Client: A histidine between two cysteines marks this site on a bacterial copper ion binding protein.

The target is: MFKLNIEGMSCQHCVNTVTKILESMGNLKNIKVSLEDKAAYFEADKGGDFELIKAKVEEKGYKVTGWEEK

The starting minibinder is: SDEEVLEEIKDVILFILEQGRRHGLGAIEVAGKIYEGAEELAEARGVDEEIADALHDAVHMRIVERGEDRISEELLEELKEVVEEVLEEARRR

Here is the predicted structure of the unmutated complex.
Amino acid sequence: MFKLNIEGMSCQHCVNTVTKILESMGNLKNIKVSLEDKAAYFEADKGGDFELIKAKVEEKGYKVTGWEEK
Amino acid sequence: SDEEVLEEIKDVILFILEQGRRHGLGAIEVAGKIYEGAEELAEARGVDEEIADALHDAVHMRIVERGEDRISEELLEELKEVVEEVLEEARRR
Repeated sequence: MFKLNIEGMSCQHCVNTVTKILESMGNLKNIKVSLEDKAAYFEADKGGDFELIKAKVEEKGYKVTGWEEK
Repeated sequence: SDEEVLEEIKDVILFILEQGRRHGLGAIEVAGKIYEGAEELAEARGVDEEIADALHDAVHMRIVERGEDRISEELLEELKEVVEEVLEEARRR
């Protein structure tokens, strides 16, 4: 399971936007986005394409500050 | 009418912006409050809630473009203009 640290989410609309981006990757499972944690969580069988995910999230005005495997 | 509801939404958003500046709230935090206020009022009045999405996105992106953590006087005026533009577009549909 991976944790993606995200700054700039302030409401449910932000959460929905990030969720849709992660869903669009097509290979991520069990996606959860948390305002409280300032993070998104997901599973990926071959690891995530984190640079692409970061680019897509930052394109919407958020900032990806890092990620880690849990 | 839908036009009257859009004016009510405008008034709520302008109040949120002024209070956010007055109380020194984070600019991104204020964008979230704008979404919540617009969504709540649109739902209560039976107007398409997509206006709340549009208002949030426009305000959020302008804040990001300016790179400011708080609402300066100049940013406040820009955000008011952004809000007016979104609402004017909605009125034309």

How do they meet?

Consultant: Every structure here is predicted, and each verdict on binding is computed from those structures, not measured. The binder's second and third helices meet the target around Cys11, His13 and Cys14, reaching the loops at Gly8 and Ser10 and at Gly61 and Tyr62. Each design makes replacements in the template, the best binder so far.

Client: What about Ala31→Ser, Glu36→Arg and Asp57→Ser?

Consultant: Ala31 and Glu36 graze target Ser10 and Cys11 respectively; Asp57 hydrogen-bonds to target His13. The result is a predicted loss, with no reliable pose. Serine may be too short to reach the histidine.

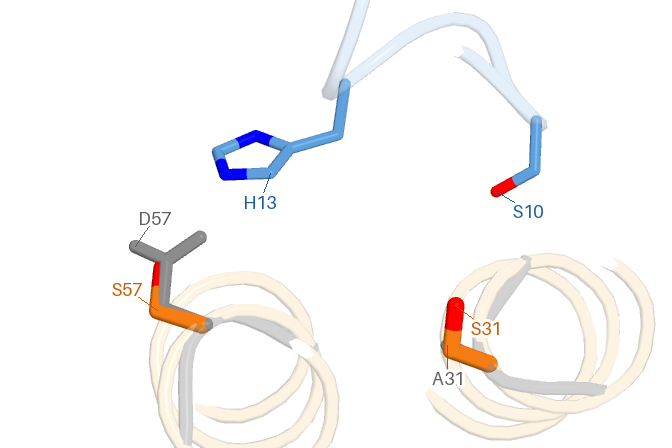
Asp57→Ser and Ala31→Ser overlaid on the template pose near Ser10 and His13, with old side chains gray, new ones orange and target residues blue. Only one of the repeated predictions is pictured each time, with dashes for its possible hydrogen bonds; the text counts only contacts that most of the models share.

Client: Asp53→Asn with Asp57→Glu?

Consultant: Both aspartates hydrogen-bond to target His13, and Asp53 also rests against it. This is a poorer predicted binder, its placement uncertain. Altering both partners may upset the geometry around the ring.

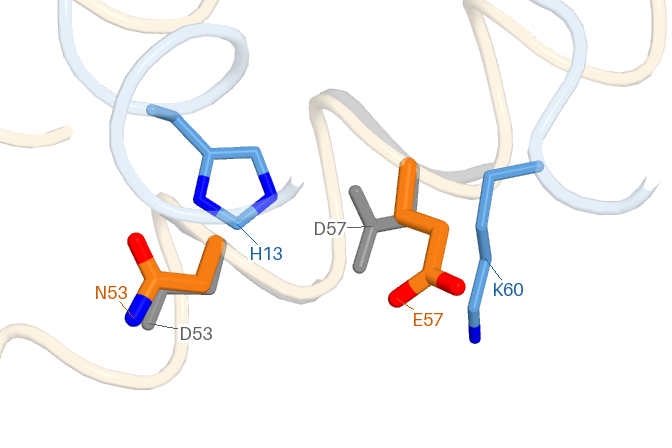
Asp53→Asn and Asp57→Glu with target His13 and Lys60.

Client: Val30→Leu and His60→Thr?

Consultant: Val30 has no lasting target contact. His60 lies against target Gly61 and Tyr62, hydrogen-bonding to the Gly61 backbone. A predicted loss follows, without a dependable pose. Threonine probably cannot span that gap.

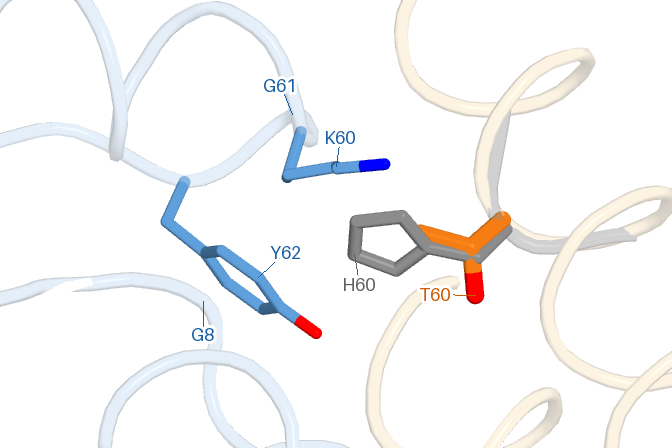
His60→Thr overlaid on the template pose near target Gly61 and Tyr62.

Client: His56→Tyr with His60→Glu?

Consultant: His56 leans on target His13, while His60 holds the Gly61 loop. The pair makes a poorer predicted binder that docks uncertainly. Tyrosine may crowd the site, and charged glutamate cannot donate a hydrogen bond as histidine can.

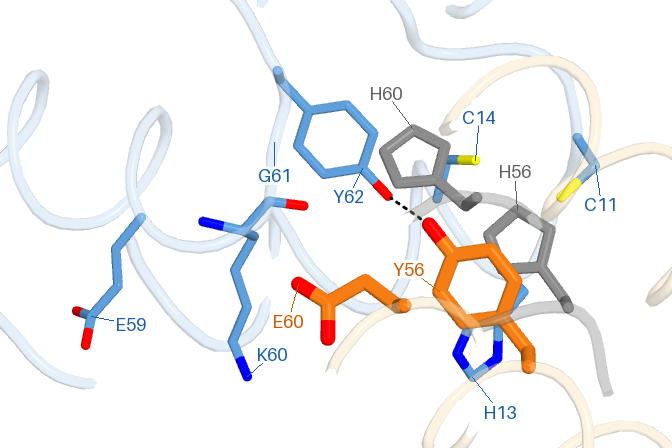
His56→Tyr and His60→Glu with target His13, Gly61 and Tyr62.

Client: Asp53→Thr and His60→Asn?

Consultant: The originals bond to target His13 and Gly61 respectively. Again there is a predicted loss and no trustworthy pose. Both newcomers are polar, but may lack the required shape or reach.

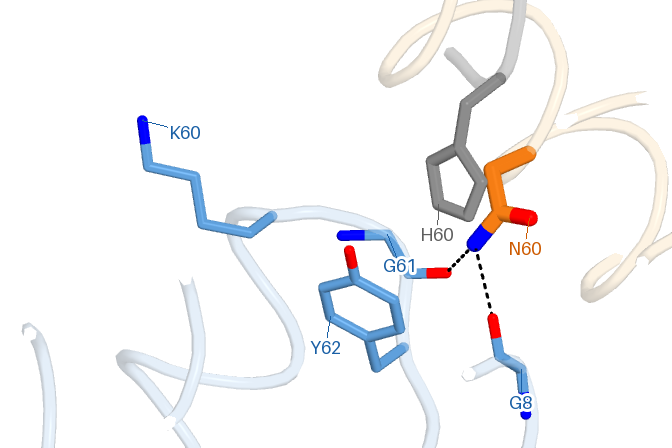
His60→Asn beside target Gly61 and Tyr62.

Client: Glu29→His, Ala31→Tyr and His56→Gln?

Consultant: The first two brush target Ser10; His56 meets His13. The design is a poorer predicted binder, with its pose unresolved. Tyrosine might not fit alanine's space, and glutamine gives up a ring.

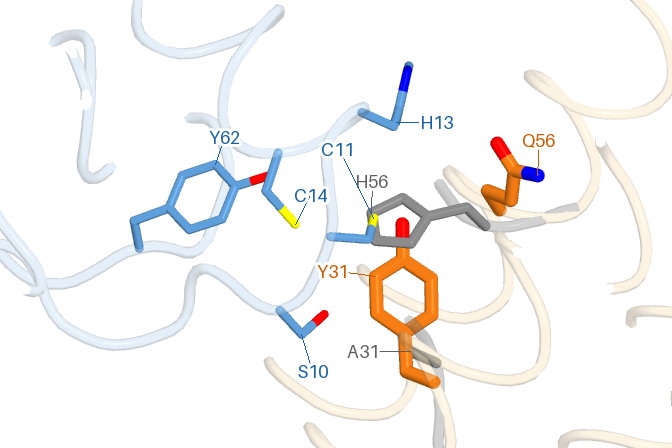
His56→Gln and Ala31→Tyr overlaid on the template pose near target Ser10 and His13.

Client: Leu14→Asp, Tyr35→Arg and Val82→Leu?

Consultant: Only Tyr35 steadily touches the target, covering Cys11 and His13. These bring a predicted loss and doubtful docking. Arginine removes an aromatic face, though aspartate could also destabilize the binder's first helix.

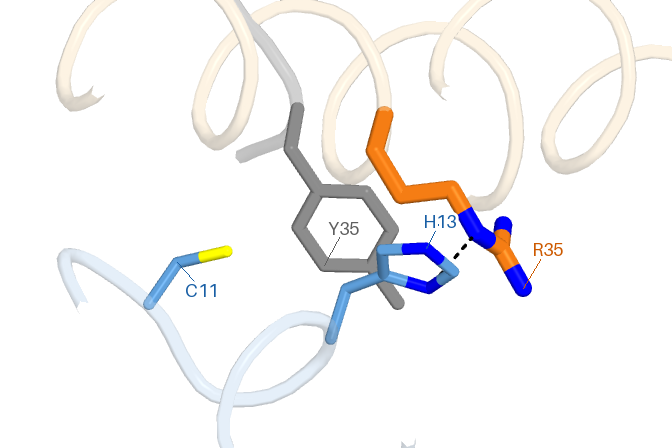
Tyr35→Arg beside target Cys11 and His13.

Client: Tyr35→Phe with His56→Gly?

Consultant: Both original rings contact target His13, and Tyr35 also meets Cys11. It is a poorer predicted binder, lacking a convincing pose. Phenylalanine stays aromatic, so I suspect glycine, which removes a side chain and can loosen helices.

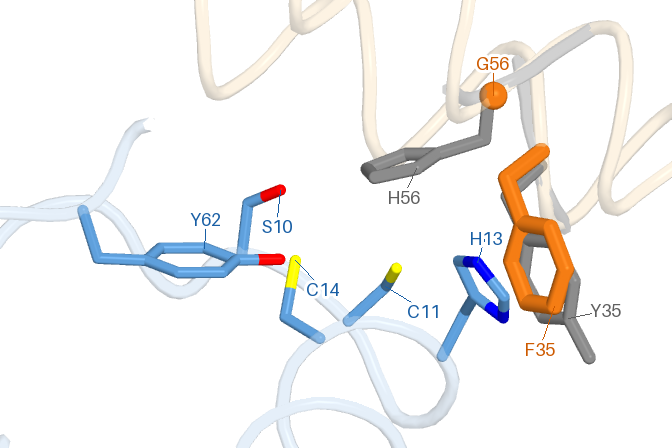
Tyr35→Phe and His56→Gly overlaid on the template pose near target Cys11 and His13.

Client: Glu29→Arg, Glu36→Gln and His56→Ala?

Consultant: The glutamates skim target Ser10 and Cys11, while His56 supports His13. The outcome is a predicted loss, with no settled placement. Alanine suits helices, so the missing ring may matter, although the charge changes too.

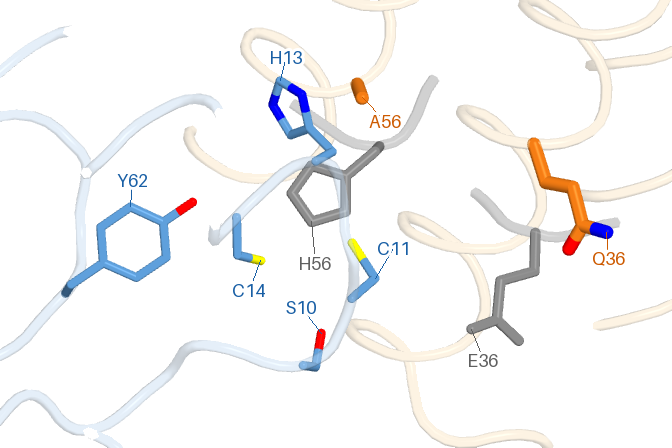
His56→Ala and Glu36→Gln near target Cys11 and His13.

Client: Ile28→Ala and Glu36→Asp?

Consultant: Ile28 sits against target Gly8 and makes a backbone hydrogen bond with Ser10; Glu36 just reaches Cys11. They give a poorer predicted binder of uncertain pose. Alanine probably leaves Gly8 uncovered.

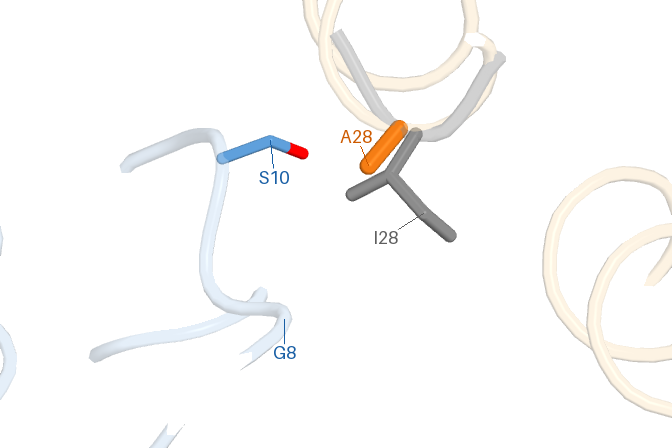
Ile28→Ala overlaid on the template pose near target Gly8 and Ser10.

Client: Glu29→Lys, Ala31→Glu and Val64→Ala?

Consultant: The first two lightly touch target Ser10, and Val64 rests on Gly61. A predicted loss results, with unreliable docking. Trimming valine may remove useful nonpolar contact, but either new charge could contribute.

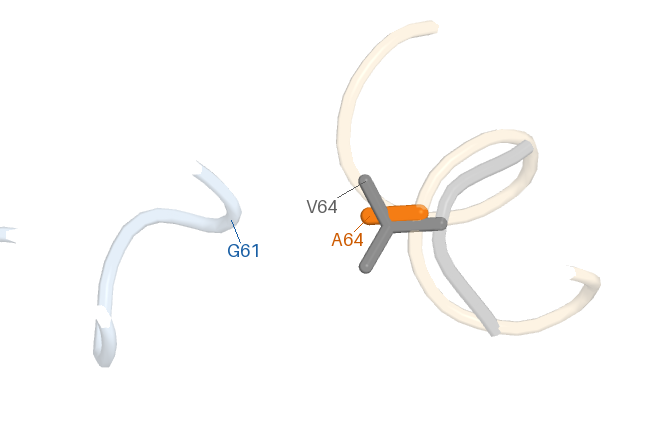
Val64→Ala beside target Gly61.

Client: Tyr35→Trp with Asp53→Asn?

Consultant: Tyr35 covers target Cys11 and His13; Asp53 touches and bonds to His13. This is a large predicted gain, and becomes the template. Trp35 keeps tyrosine's contacts and adds target Gln12, Asn53 preserves the hydrogen bond, and binder His56 now reaches target Cys14. The broader ring plausibly fills the site better, but neither replacement appears alone, so credit cannot be divided.

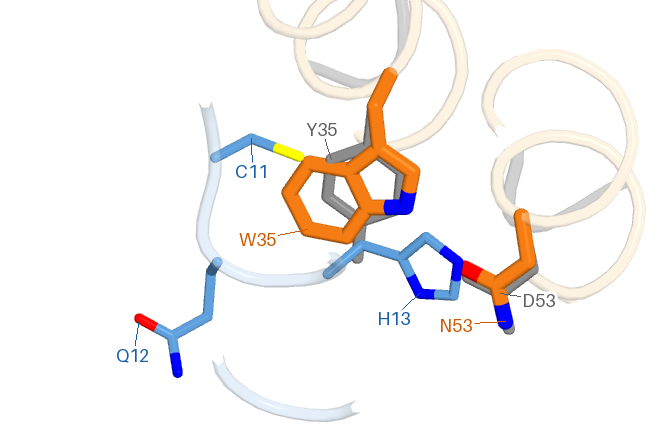
Tyr35→Trp and Asp53→Asn with target Cys11, Gln12 and His13.

Client: From there, Ile28→Arg and Asp57→Glu?

Consultant: Ile28 contacts target Gly8 and Ser10, and Asp57 bonds to His13. The design is a far poorer predicted binder. Arg28 retains the Ser10 bond but leaves Gly8 and bonds to the target's Gly61 backbone, while binder His60 loses Gly61 altogether. Glu57 lets go of His13, and binder His56 shifts from target Cys14 to Cys11. Arginine may displace His60, and glutamate seems too long, which could also explain its earlier showing alongside Asn53.

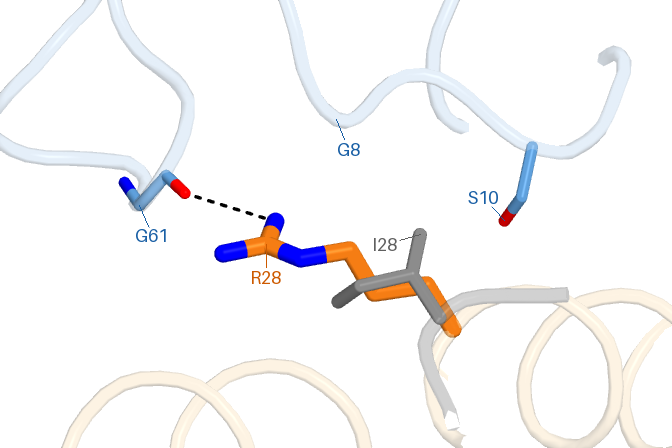
Ile28→Arg with target Gly8, Ser10 and Gly61.

Client: Ile28→Glu and Gly32→Glu?

Consultant: Both originals make backbone hydrogen bonds with target Ser10, and Ile28 covers Gly8. The predicted loss is large, with no credible pose. Glycine probably permits a close approach that a side chain blocks, and glutamate is a poor nonpolar cover.

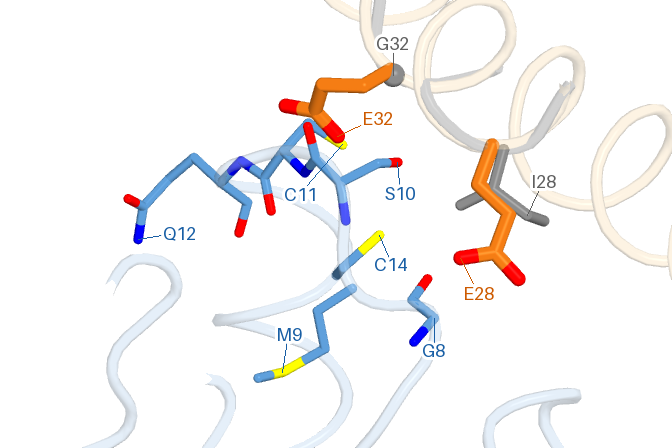
Ile28→Glu and Gly32→Glu overlaid on the template pose near target Gly8, Ser10 and Cys11.

Client: Glu4→Ala, Ile13→Val and Phe15→Arg?

Consultant: All lie in the binder's first helix, without steady target contact. Together they yield a predicted gain and become the template. The new residues stay clear of the target too, so contacts do not explain it.

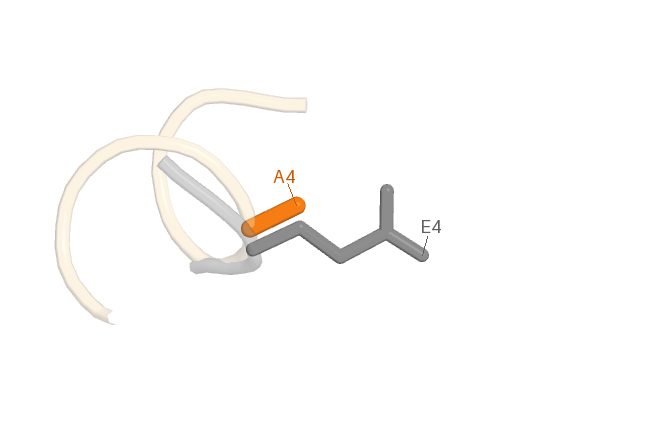
Glu4→Ala, with no target residue close enough to draw.

Client: Gly32→Lys, Asn53→Tyr and Met61→Leu?

Consultant: Gly32 bonds to target Ser10, Asn53 bonds to His13, and binder Met61 grazes the target from Glu59 to Gly61. This makes a much poorer predicted binder, its placement unresolved. Lysine and tyrosine may both overcrowd close polar contacts.

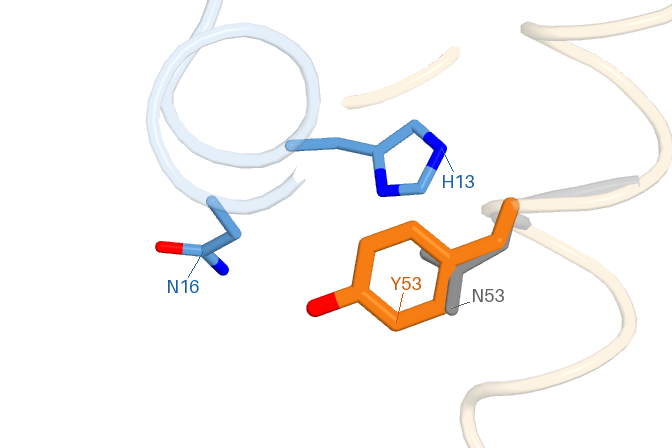
Asn53→Tyr overlaid on the template pose near target His13 and Asn16.

Client: Glu36→Arg with Met61→Gln?

Consultant: Glu36 brushes target Ser10 and Cys11, while Met61 skims Glu59, Lys60 and Gly61. A large predicted loss follows. Arg36 keeps the same faint contacts, and Gln61 has no steady ones. Such small shifts hardly explain the drop; charge reversal or lost nonpolar surface might contribute.

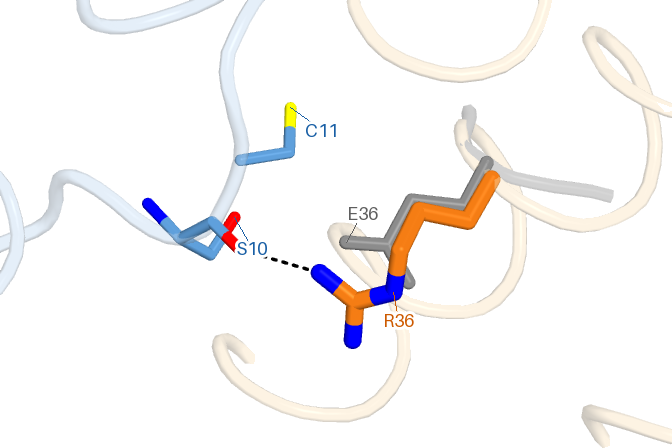
Glu36→Arg beside target Ser10 and Cys11.

Client: Asp11→Arg, Leu14→Phe and Glu40→Arg?

Consultant: None of these binder residues steadily contacts the target. Predicted binding is essentially unchanged, and the template stays. The new side chains also make no lasting contact, which probably explains the tolerance.

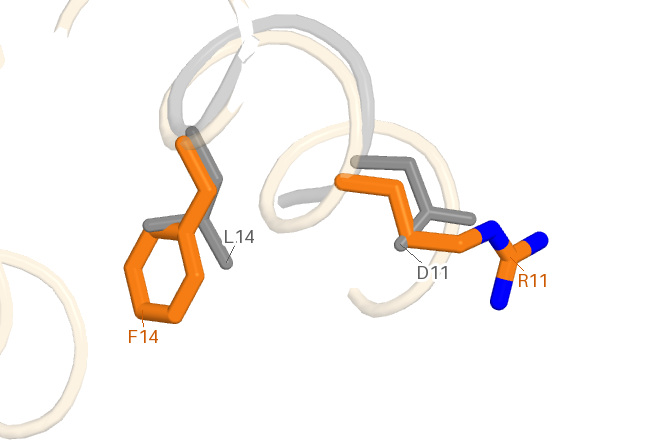
Asp11→Arg and Leu14→Phe, with no target residue close enough to draw.

Client: Which design is best overall?

Consultant: The one carrying Tyr35→Trp, Asp53→Asn, Glu4→Ala, Ile13→Val and Phe15→Arg. It is a far better predicted binder than the start, with a confidently modelled interface.

Its sequence is: SDEAVLEEIKDVVLRILEQGRRHGLGAIEVAGKIWEGAEELAEARGVDEEIANALHDAVHMRIVERGEDRISEELLEELKEVVEEVLEEARRR

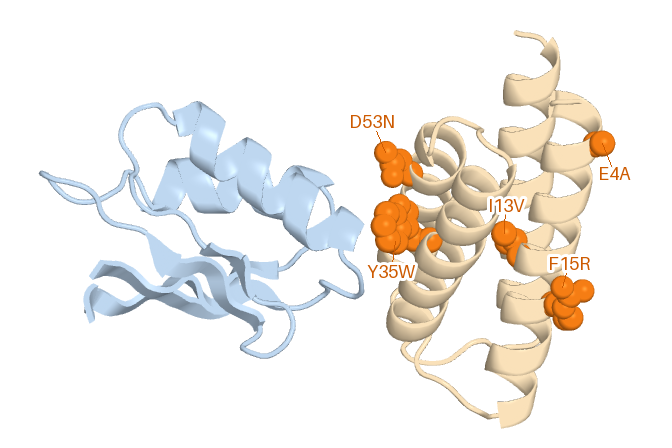
The final complex, with the target pale blue, the binder pale orange and side chains that differ from the start as orange spheres.

Client: What does this target want from a binder?

Consultant: The predictions favor surrounding target His13. Use a broad aromatic, Trp35, that also covers target Cys11 and Gln12; a ring, His56, that reaches Cys14; and short hydrogen-bonding partners, Asn53 and Asp57. For the target's Gly8 and Ser10 loop, they favor nonpolar Ile28 and tiny Gly32. At target Gly61 and Tyr62, keep His60 for its ring and hydrogen bond, with nonpolar Val64 alongside.

Because replacements come in groups, the cautions are inferences. On the binder, avoid charge at 28, bulk at 32 or 53, a longer acid at 57, swapping out His56 or His60, and assuming that fringe residues such as Glu36 and Met61 are free to change.